The target was a putative glutathione S-transferase (GST), and the binder was a nanobody of 121 residues. The site was a largely helical patch of the GST, with loops along its edges.

Target sequence: MKLLIGNKCYSSWSLRAWLLLSAKGIAFDEKLVLLDEPGFKEAIFAEAPGSGGTVPTLVDGDIAAWETLAIMEYLHDRHSDLGIWPRERAARAHARAISSEMHAGFFALRRACPMNLGKRFAARDRGAEVARDVARITALWGEARSRFGEAGGGPFLYGAFSAADAMYAPVVTRLDTYAIPVDPVSAAYMAAVLAHPSYRDWLKAALAEPWIVAQDEVDEPATANLRHV

Starting nanobody: QVQLQESGGGLVQPGGSLRLSCAASGFIFSDAVMSWVRQAPGEGREWVSSIVLFFGSIWYADSVKGRFTIARDNVKNTLYLLMDSLKSDDTAVYYCAKLEVDRNDGATTYWGQGTQVTVSS

Predicted starting complex, target first:
């Protein structure tokens, strides 16, 4: 099984698929395809003919899956006993719903706060649209925790780590990188995601990357630069 | 093997300052996720601040934001809570905590024994 990914410092969608595979102990090889370089789509098509020409793309023998949510459903079908989604039907429906909402929305946050694991920025007023996205996200996290996750005993949205947590991990990094304030329940959830050994493995590799993706660099003075590039 | 030992508590006047320390051992300190949590008499535990030591990410409860600062010394494996502008509501036992998350399931929180902070005139 092979996962095609973009630059680890910047590719939020690649992080989602990678993190799920790693956190669930699924054996895979990764192939880095550099973002914003000539021949990007051709490199993807060489591994997955007829795909979307995007990252992440999963190749499992003769099967190709692209789009992060489709990859997550493929893994759920292929590894029915790993708890890719929550086992309980109501929790699983909720997990899929909030993951689809993340896939389809929160554009104000995503635009204003692109994933950049190599830098940190000061807190600032990022406008009402970003604040509305953050308020919705933290409300979803609080509901997942109170209705399902606390009873499950683990620190993740539904207790144990699931595809929903992988789906929201880049959001955790955006709120962290750009110093966006959150409530105590959300802060505890963010800390758990950032503490996850699989996230730590990704972060260590991301901080070693020398490449800059200029479109994901905001025009703000950084309060820290964690890479030497 | 995880051991956390708090110190630096005491009696202080309102508006005063204290520095709490948490000496840590039995794990790689610079990789940890750590917190300060307090418990006032007859109340539940209240989260105060957290830090991801590897990355330096920091959060504060609204009740302490702007007055308390979480800090660390990676050479001494010590976590700090710098408390300024203390109020009577800050009177509590203060605990250092370490979050451990495993790859599959669950988390364990390791707690120190606590240090008493008393703010009174």
């Amino acid at each position: 099984m092979k996962l095609l990914i973009g630059n680890k410092c910047y590719s939020s969608w690649s992080l989602r698929a990678w993190l799920l595979l790693s956190a669930k102990g699924i054996a895979f090889d990764e192939k880095l395809v550099l973002l914003d370089e000539p021949g990007f789509k051709e490199a993807i098509f060489a591994e997955a003919p007829g795909s979307g020409g995007t990252v992440p793309t999963l190749v499992d023998g003769d099967i190709a899956a692209w789009e992060t949510l489709a990859i997550m459903e493929y893994l759920h079908d292929r590894h029915s006993d790993l708890g890719i989604w929550p086992r309980e039907r109501a929790a699983r429906a909720h997990a899929r719903a909030i993951s689809s909402e993340m896939h389809a929305g929160f554009f104000a946050l995503r635009r204003a706060c692109p994933m950049n694991l190599g830098k940190r920025f000061a807190a600032r007023d990022r406008g009402a649209e970003v604040a509305r996205d953050v308020a919705r996200i933290t409300a979803l996290w609080g509901e997942a925790r109170s209705r399902f996750g606390e009873a499950g005993g683990g620190p993740f949205l539904y207790g144990a780590f699931s595809a929903a947590d992988a789906m929201y991990a880049p959001v955790v990094t955006r709120l962290d990188t750009y110093a966006i304030p959150v409530d105590p329940v959300s802060a505890a959830y963010m800390a758990a995601v950032l503490a996850h050994p699989s996230y730590r493995d990704w972060l260590k590799a991301a901080l070693a990357e020398p490449w800059i993706v200029a479109q994901d660099e905001v025009d703000e003075p950084a309060t820290a630069n964690l890479r030497h590039v | 093997q995880v051991q956390l030992q708090e110190s630096g508590g005491g009696l202080v006047q309102p508006g005063g300052s204290l520095r709490l320390s948490c000496a840590a051992s039995g794990f790689i300190f610079s990789d940890a996720v750590m917190s300060w949590v307090r418990q006032a008499p007859g109340e539940g535990r209240e989260w105060v601040s957290s830090i991801v030591l590897f990355f330096g990410s920091i959060w504060y409860a609204d009740s302490v934001k702007g007055r308390f600062t979480i800090a660390r010394d990676n050479v001494k494996n010590t976590l700090y809570l710098l408390m300024d502008s203390l109020k009577s509501d800050d009177t509590a036992v203060y605990y250092c905590a370490k979050l451990e998350v495993d790859r599959n399931d669950g988390a364990t929180t390791y707690w120190g024994q606590g240090t008493q902070v008393t703010v009174s005139s």

All structures and binding changes described here were predicted by computation, not observed. Numbering runs sequentially along each chain, without an antibody scheme.

At the start, the nanobody's CDR2 lay against the target's nonpolar Met190, Leu194 and Leu203, CDR1 paired with Arg200, and CDR3 reached from Pro155 to Asp201. Each mutant was made from the template, meaning the best nanobody so far.

With glycine in place of Ser30, leucine in place of Val33 and lysine in place of Asp105, the predicted interface became far weaker. Ser30 had made no steady contact, while Val33 had touched the target's Ala195 and Asp105 its Ala160. The mutant could not be placed reliably, so the contacts offered no explanation.

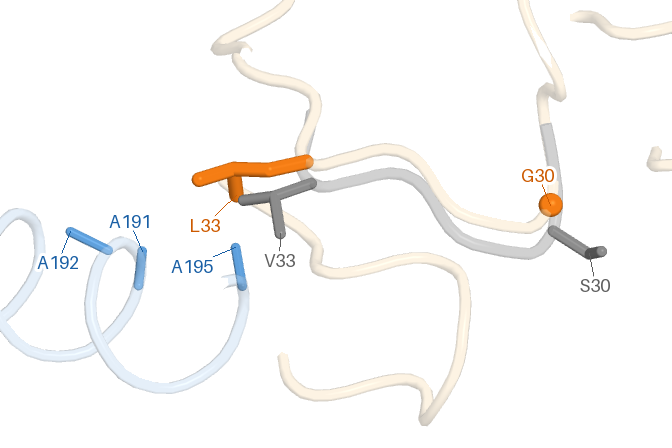
Leucine in place of Val33 and glycine in place of Ser30, with old side chains gray, new ones orange, and target Ala191, Ala192 and Ala195 blue. Here and below, any dashes link polar atoms that lie close in one sampled model; the text follows the consensus of the predictions, so the two can differ.

The mutant with glycine in place of Phe54, tyrosine in place of Phe55 and glycine in place of Arg103 was predicted to underperform the template badly. Both phenylalanines had rested on the target's Leu203, and Arg103 had formed a salt bridge with its Asp201. No dependable pose emerged. The glycines probably removed useful packing and charge, though the blame could not be divided.

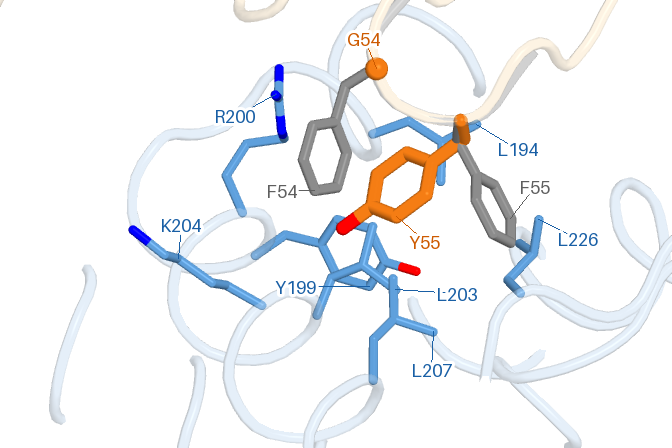
Tyrosine in place of Phe55 and glycine in place of Phe54, laid onto the template's pose near target Leu194, Arg200 and Leu203.

Predicted affinity went up with glycine in place of Asp105. The CDR3 aspartate had leaned on the target's Ala160, whereas glycine only grazed nearby residues, including Phe156 and Phe161. Meanwhile the nanobody's Arg103 gained hydrogen bonds to target Ser22 and His196, suggesting that a small, flexible residue let the loop settle better. This mutant became the template.

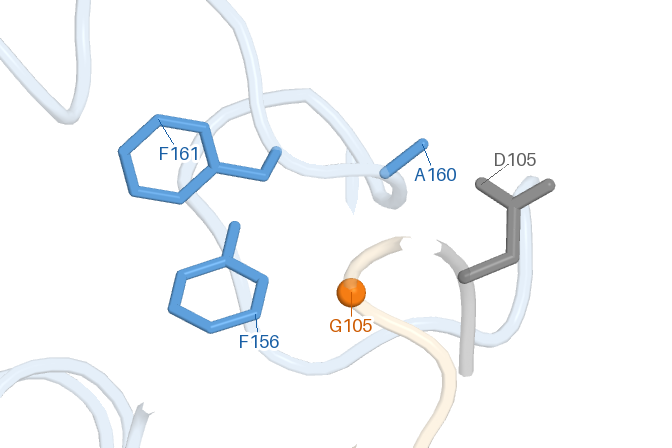
Glycine in place of Asp105, beside target Phe156, Ala160 and Phe161.

With tryptophan in place of Asp31 and isoleucine in place of Leu99, modelled affinity fell sharply. In CDR1, tryptophan lay against the target's Arg200, Leu203 and Lys204 but gave up the aspartate's salt bridges to Arg200 and Lys204. In CDR3, isoleucine lost the leucine's contact with target Ala192. Either loss may have mattered, and new hydrogen bonds from the nanobody's Asn104 did not compensate.

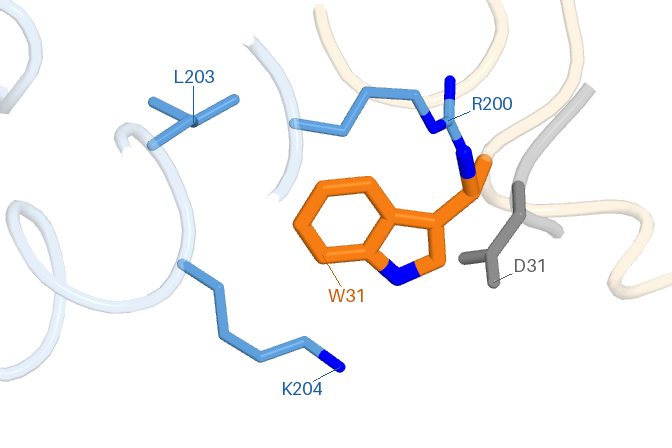
Tryptophan in place of Asp31, beside target Arg200, Leu203 and Lys204.

Aspartate in place of Arg103 made the computed interface far weaker. This CDR3 arginine had hydrogen-bonded to the target's Ser22, His196 and Ser198 and paired with its Asp201. The mutant had no trustworthy pose, but reversing the charge plausibly turned attraction to Asp201 into repulsion.

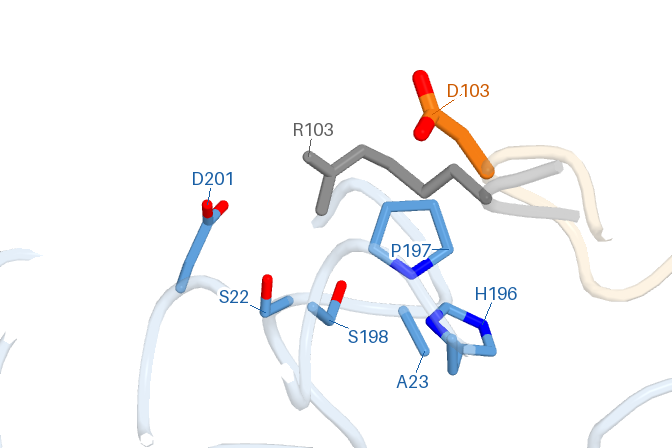
Aspartate in place of Arg103, near target Ser22, Ser198 and Asp201.

With phenylalanine in place of Leu99, predicted binding roughly paralleled the template's. The ring kept the contact with target Ala192 and also reached Pro155 and Ala195. There seemed to be room for it, but wider contact brought no clear benefit, and the template kept leucine.

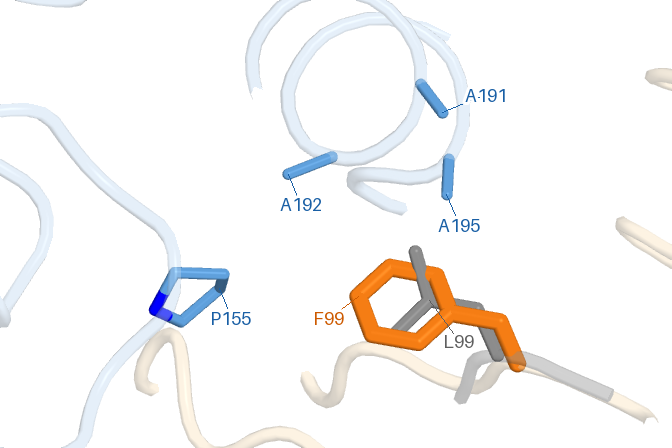
Phenylalanine in place of Leu99, near target Pro155, Ala192 and Ala195.

Expected affinity went down with asparagine in place of Asp31, tyrosine in place of Phe54 and methionine in place of Asn104. Neutral Asn31 still touched the target's Arg200 but could form no salt bridges. Tyr54 added a hydrogen bond to the backbone of target Leu194, and position 104 stayed on the fringe. The lost charge was a plausible cause, although it was not tested alone.

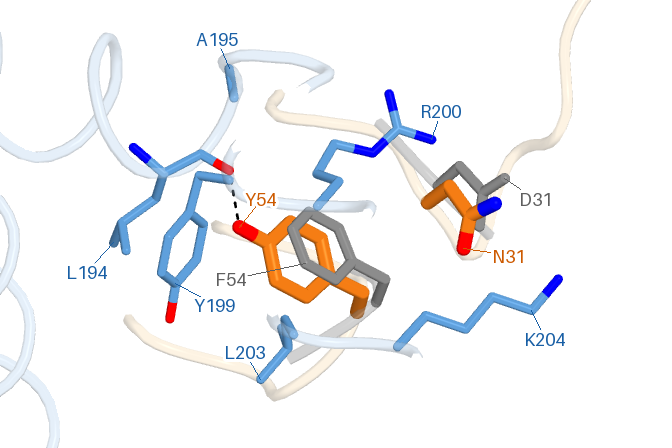
Tyrosine in place of Phe54 and asparagine in place of Asp31, near target Leu194, Arg200 and Lys204.

With tryptophan in place of Phe54, leucine in place of Phe55 and tyrosine in place of Arg103, predicted affinity climbed steeply. Trp54 stayed on the target's Arg200 and exchanged Leu203 for Leu194. Leu55 kept target Leu194 and Leu203, lost Leu226 and gained a backbone hydrogen bond to Arg120. Tyr103 lay against target Pro197 and hydrogen-bonded to Asp201, giving up the salt bridge. A better fit of CDR2 to the nonpolar patch may have outweighed this and contacts lost by the nanobody's Asp31 and Val52, but no mutation was isolated. All three entered the template.

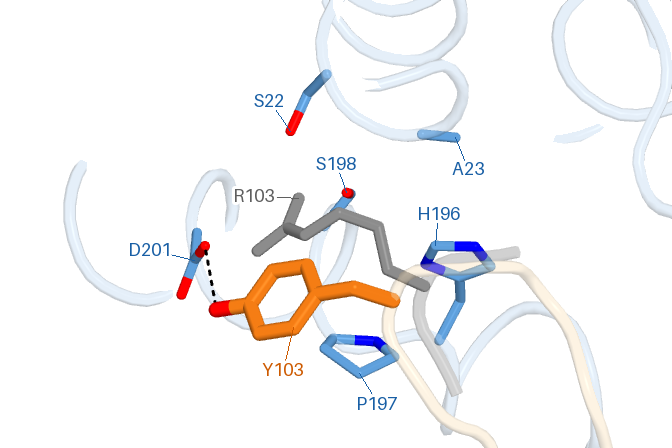
Tyrosine in place of Arg103, beside target Pro197, Ser198 and Asp201.

With tryptophan in place of Asp31, valine in place of Trp59 and tryptophan in place of Val101, the modelled interface became much weaker. Asp31 had paired with the target's Arg200, Trp59 had covered its Ala187, Met190 and Ala191, and Val101 had nestled among its Phe156, Ala195, His196 and Pro197. Lost charge, lost coverage and crowding were all possible, with no reliable pose to distinguish them.

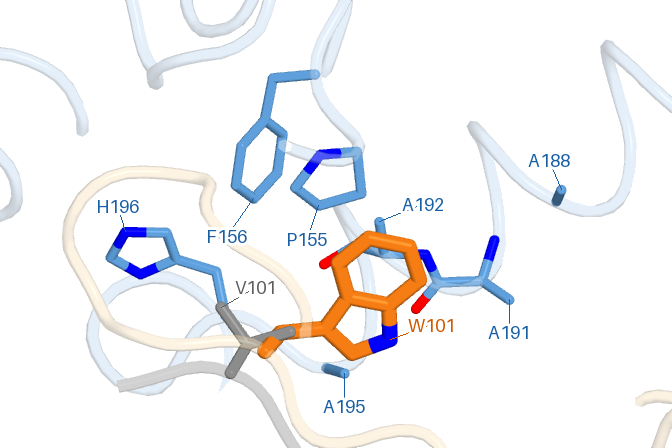
Tryptophan in place of Val101, laid onto the template's pose near target Phe156, Ala195 and His196.

The mutant with phenylalanine in place of Leu99 and arginine in place of Tyr103 outperformed the template in predicted binding. Phe99 added target Pro155 to the contact with Ala192, and Arg103 restored the salt bridge to target Asp201 while staying on Pro197. Phenylalanine alone had made little difference earlier, which hinted at the charge pair, but that was in a different template. Both mutations were carried forward.

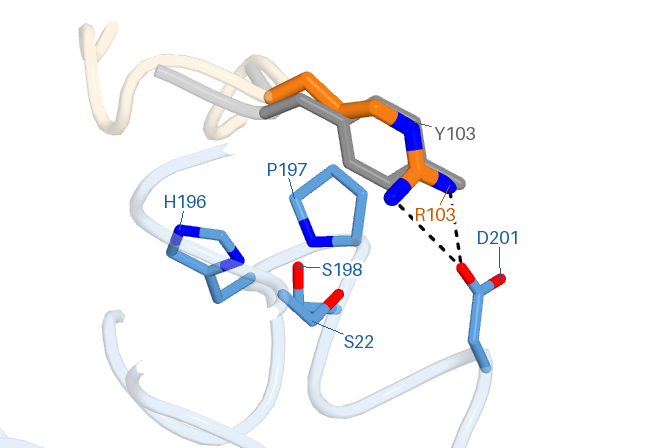
Arginine in place of Tyr103, beside target Pro197 and Asp201.

Computed affinity went down with valine in place of Phe99. The ring had touched the target's Pro155 and Ala192, whereas valine held no lasting contact, and the nanobody's Val101 and Arg103 both left target Pro197. Like isoleucine, valine branches close to the backbone, a shape that seemed unable to span this gap.

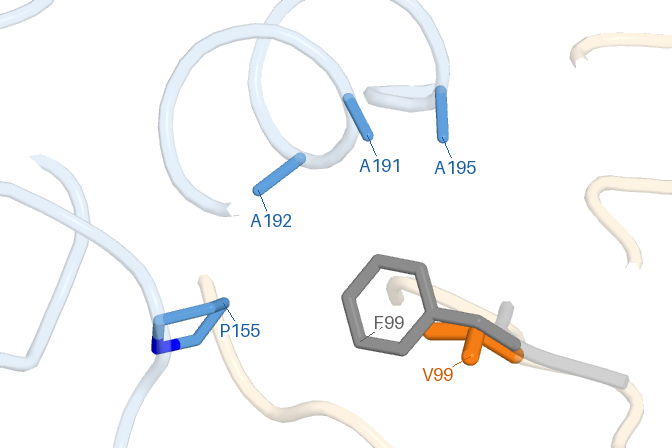
Valine in place of Phe99, near target Pro155 and Ala192.

With asparagine in place of Leu55, predicted affinity dropped steeply. Asparagine made a hydrogen bond to the target's Asp176 but lost the packing on Leu194 and Leu203 and the backbone bond to Arg120. A new polar contact was apparently poor payment for uncovering a hydrophobic surface.

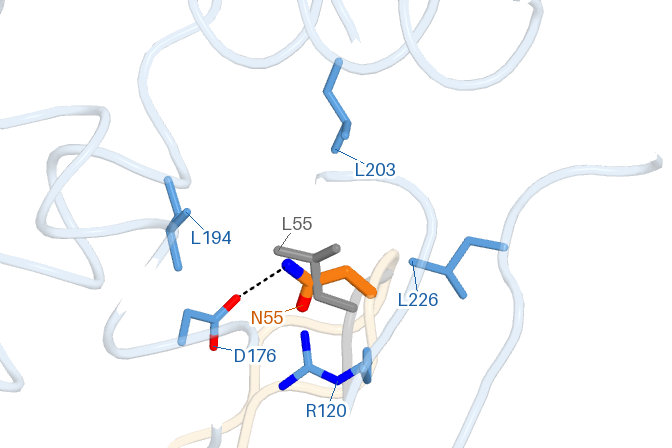
Asparagine in place of Leu55, near target Arg120, Asp176, Leu194 and Leu203.

Tyrosine in place of Leu55, tyrosine in place of Trp59 and tryptophan in place of Val101 left the predicted interface far weaker. The original residues had packed against the target's Leu194, Met190 and Phe156 respectively, among others, and the mutant found no convincing pose. Both mutants carrying Trp101 fared badly, consistent with crowding, but both had also lost Trp59.

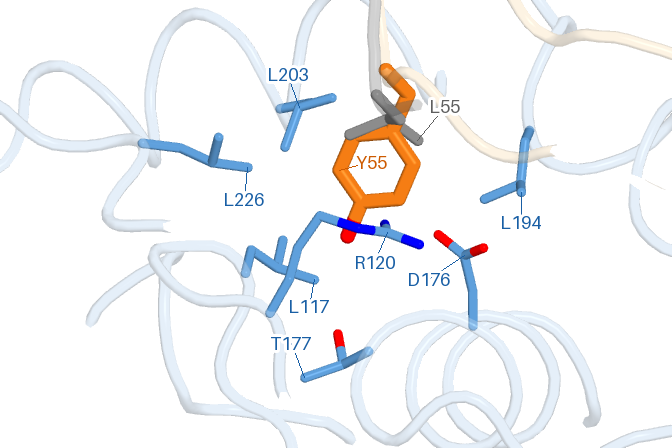
Tyrosine in place of Leu55, near target Arg120, Leu194 and Leu203.

With phenylalanine in place of Trp54 and tyrosine in place of Arg103, modelled binding about matched the template's. Phe54 kept target Arg200 and traded Leu194 and Ala195 for Leu203. Tyr103 kept target Pro197 and replaced the salt bridge to Asp201 with a hydrogen bond. Both may have been fair substitutes, or their effects may have cancelled. The template stayed unchanged.

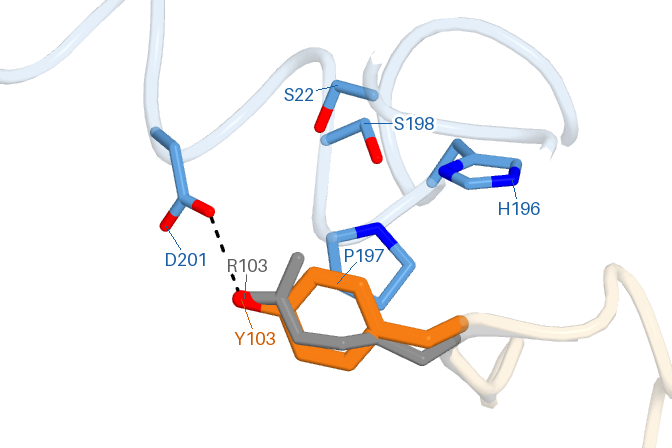
Tyrosine in place of Arg103, near target His196, Pro197 and Asp201.

The best design carried tryptophan in place of Phe54, leucine in place of Phe55, phenylalanine in place of Leu99 and glycine in place of Asp105. It had a confidently modelled interface and was predicted to bind far better than the start.

Final nanobody: QVQLQESGGGLVQPGGSLRLSCAASGFIFSDAVMSWVRQAPGEGREWVSSIVLWLGSIWYADSVKGRFTIARDNVKNTLYLLMDSLKSDDTAVYYCAKFEVDRNGGATTYWGQGTQVTVSS

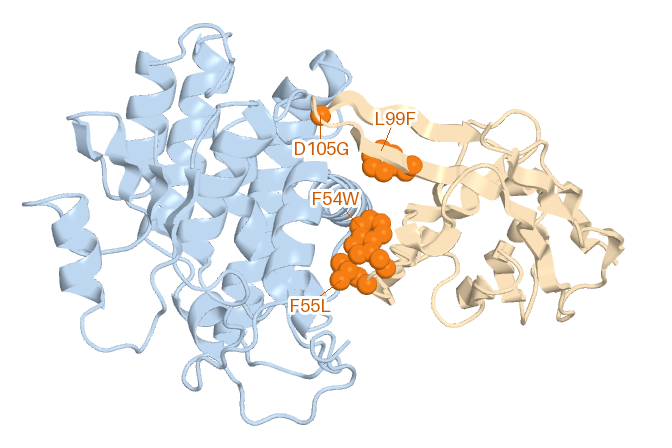
The whole final complex, with the target pale blue, the nanobody pale orange and side chains that differ from the start as orange spheres.

Against this target, the predictions favored nonpolar packing flanked by matched charges. In CDR2, that meant an aromatic ring at 54 against the target's Arg200 and leucine at 55 on its Leu194 and Leu203. In CDR3, it meant phenylalanine or leucine at 99 to reach target Ala192, glycine at 105, and arginine, or possibly tyrosine, at 103 facing target Asp201. The nanobody's Asp31, Trp59 and Val101 also seemed worth keeping, though they were changed only alongside other residues, while its Ser57, hydrogen-bonded to target Arg120 and Asp176, went untested. The clearest things to avoid were a negative charge at 103, a small polar side chain at 55 and a short, branched one at 99.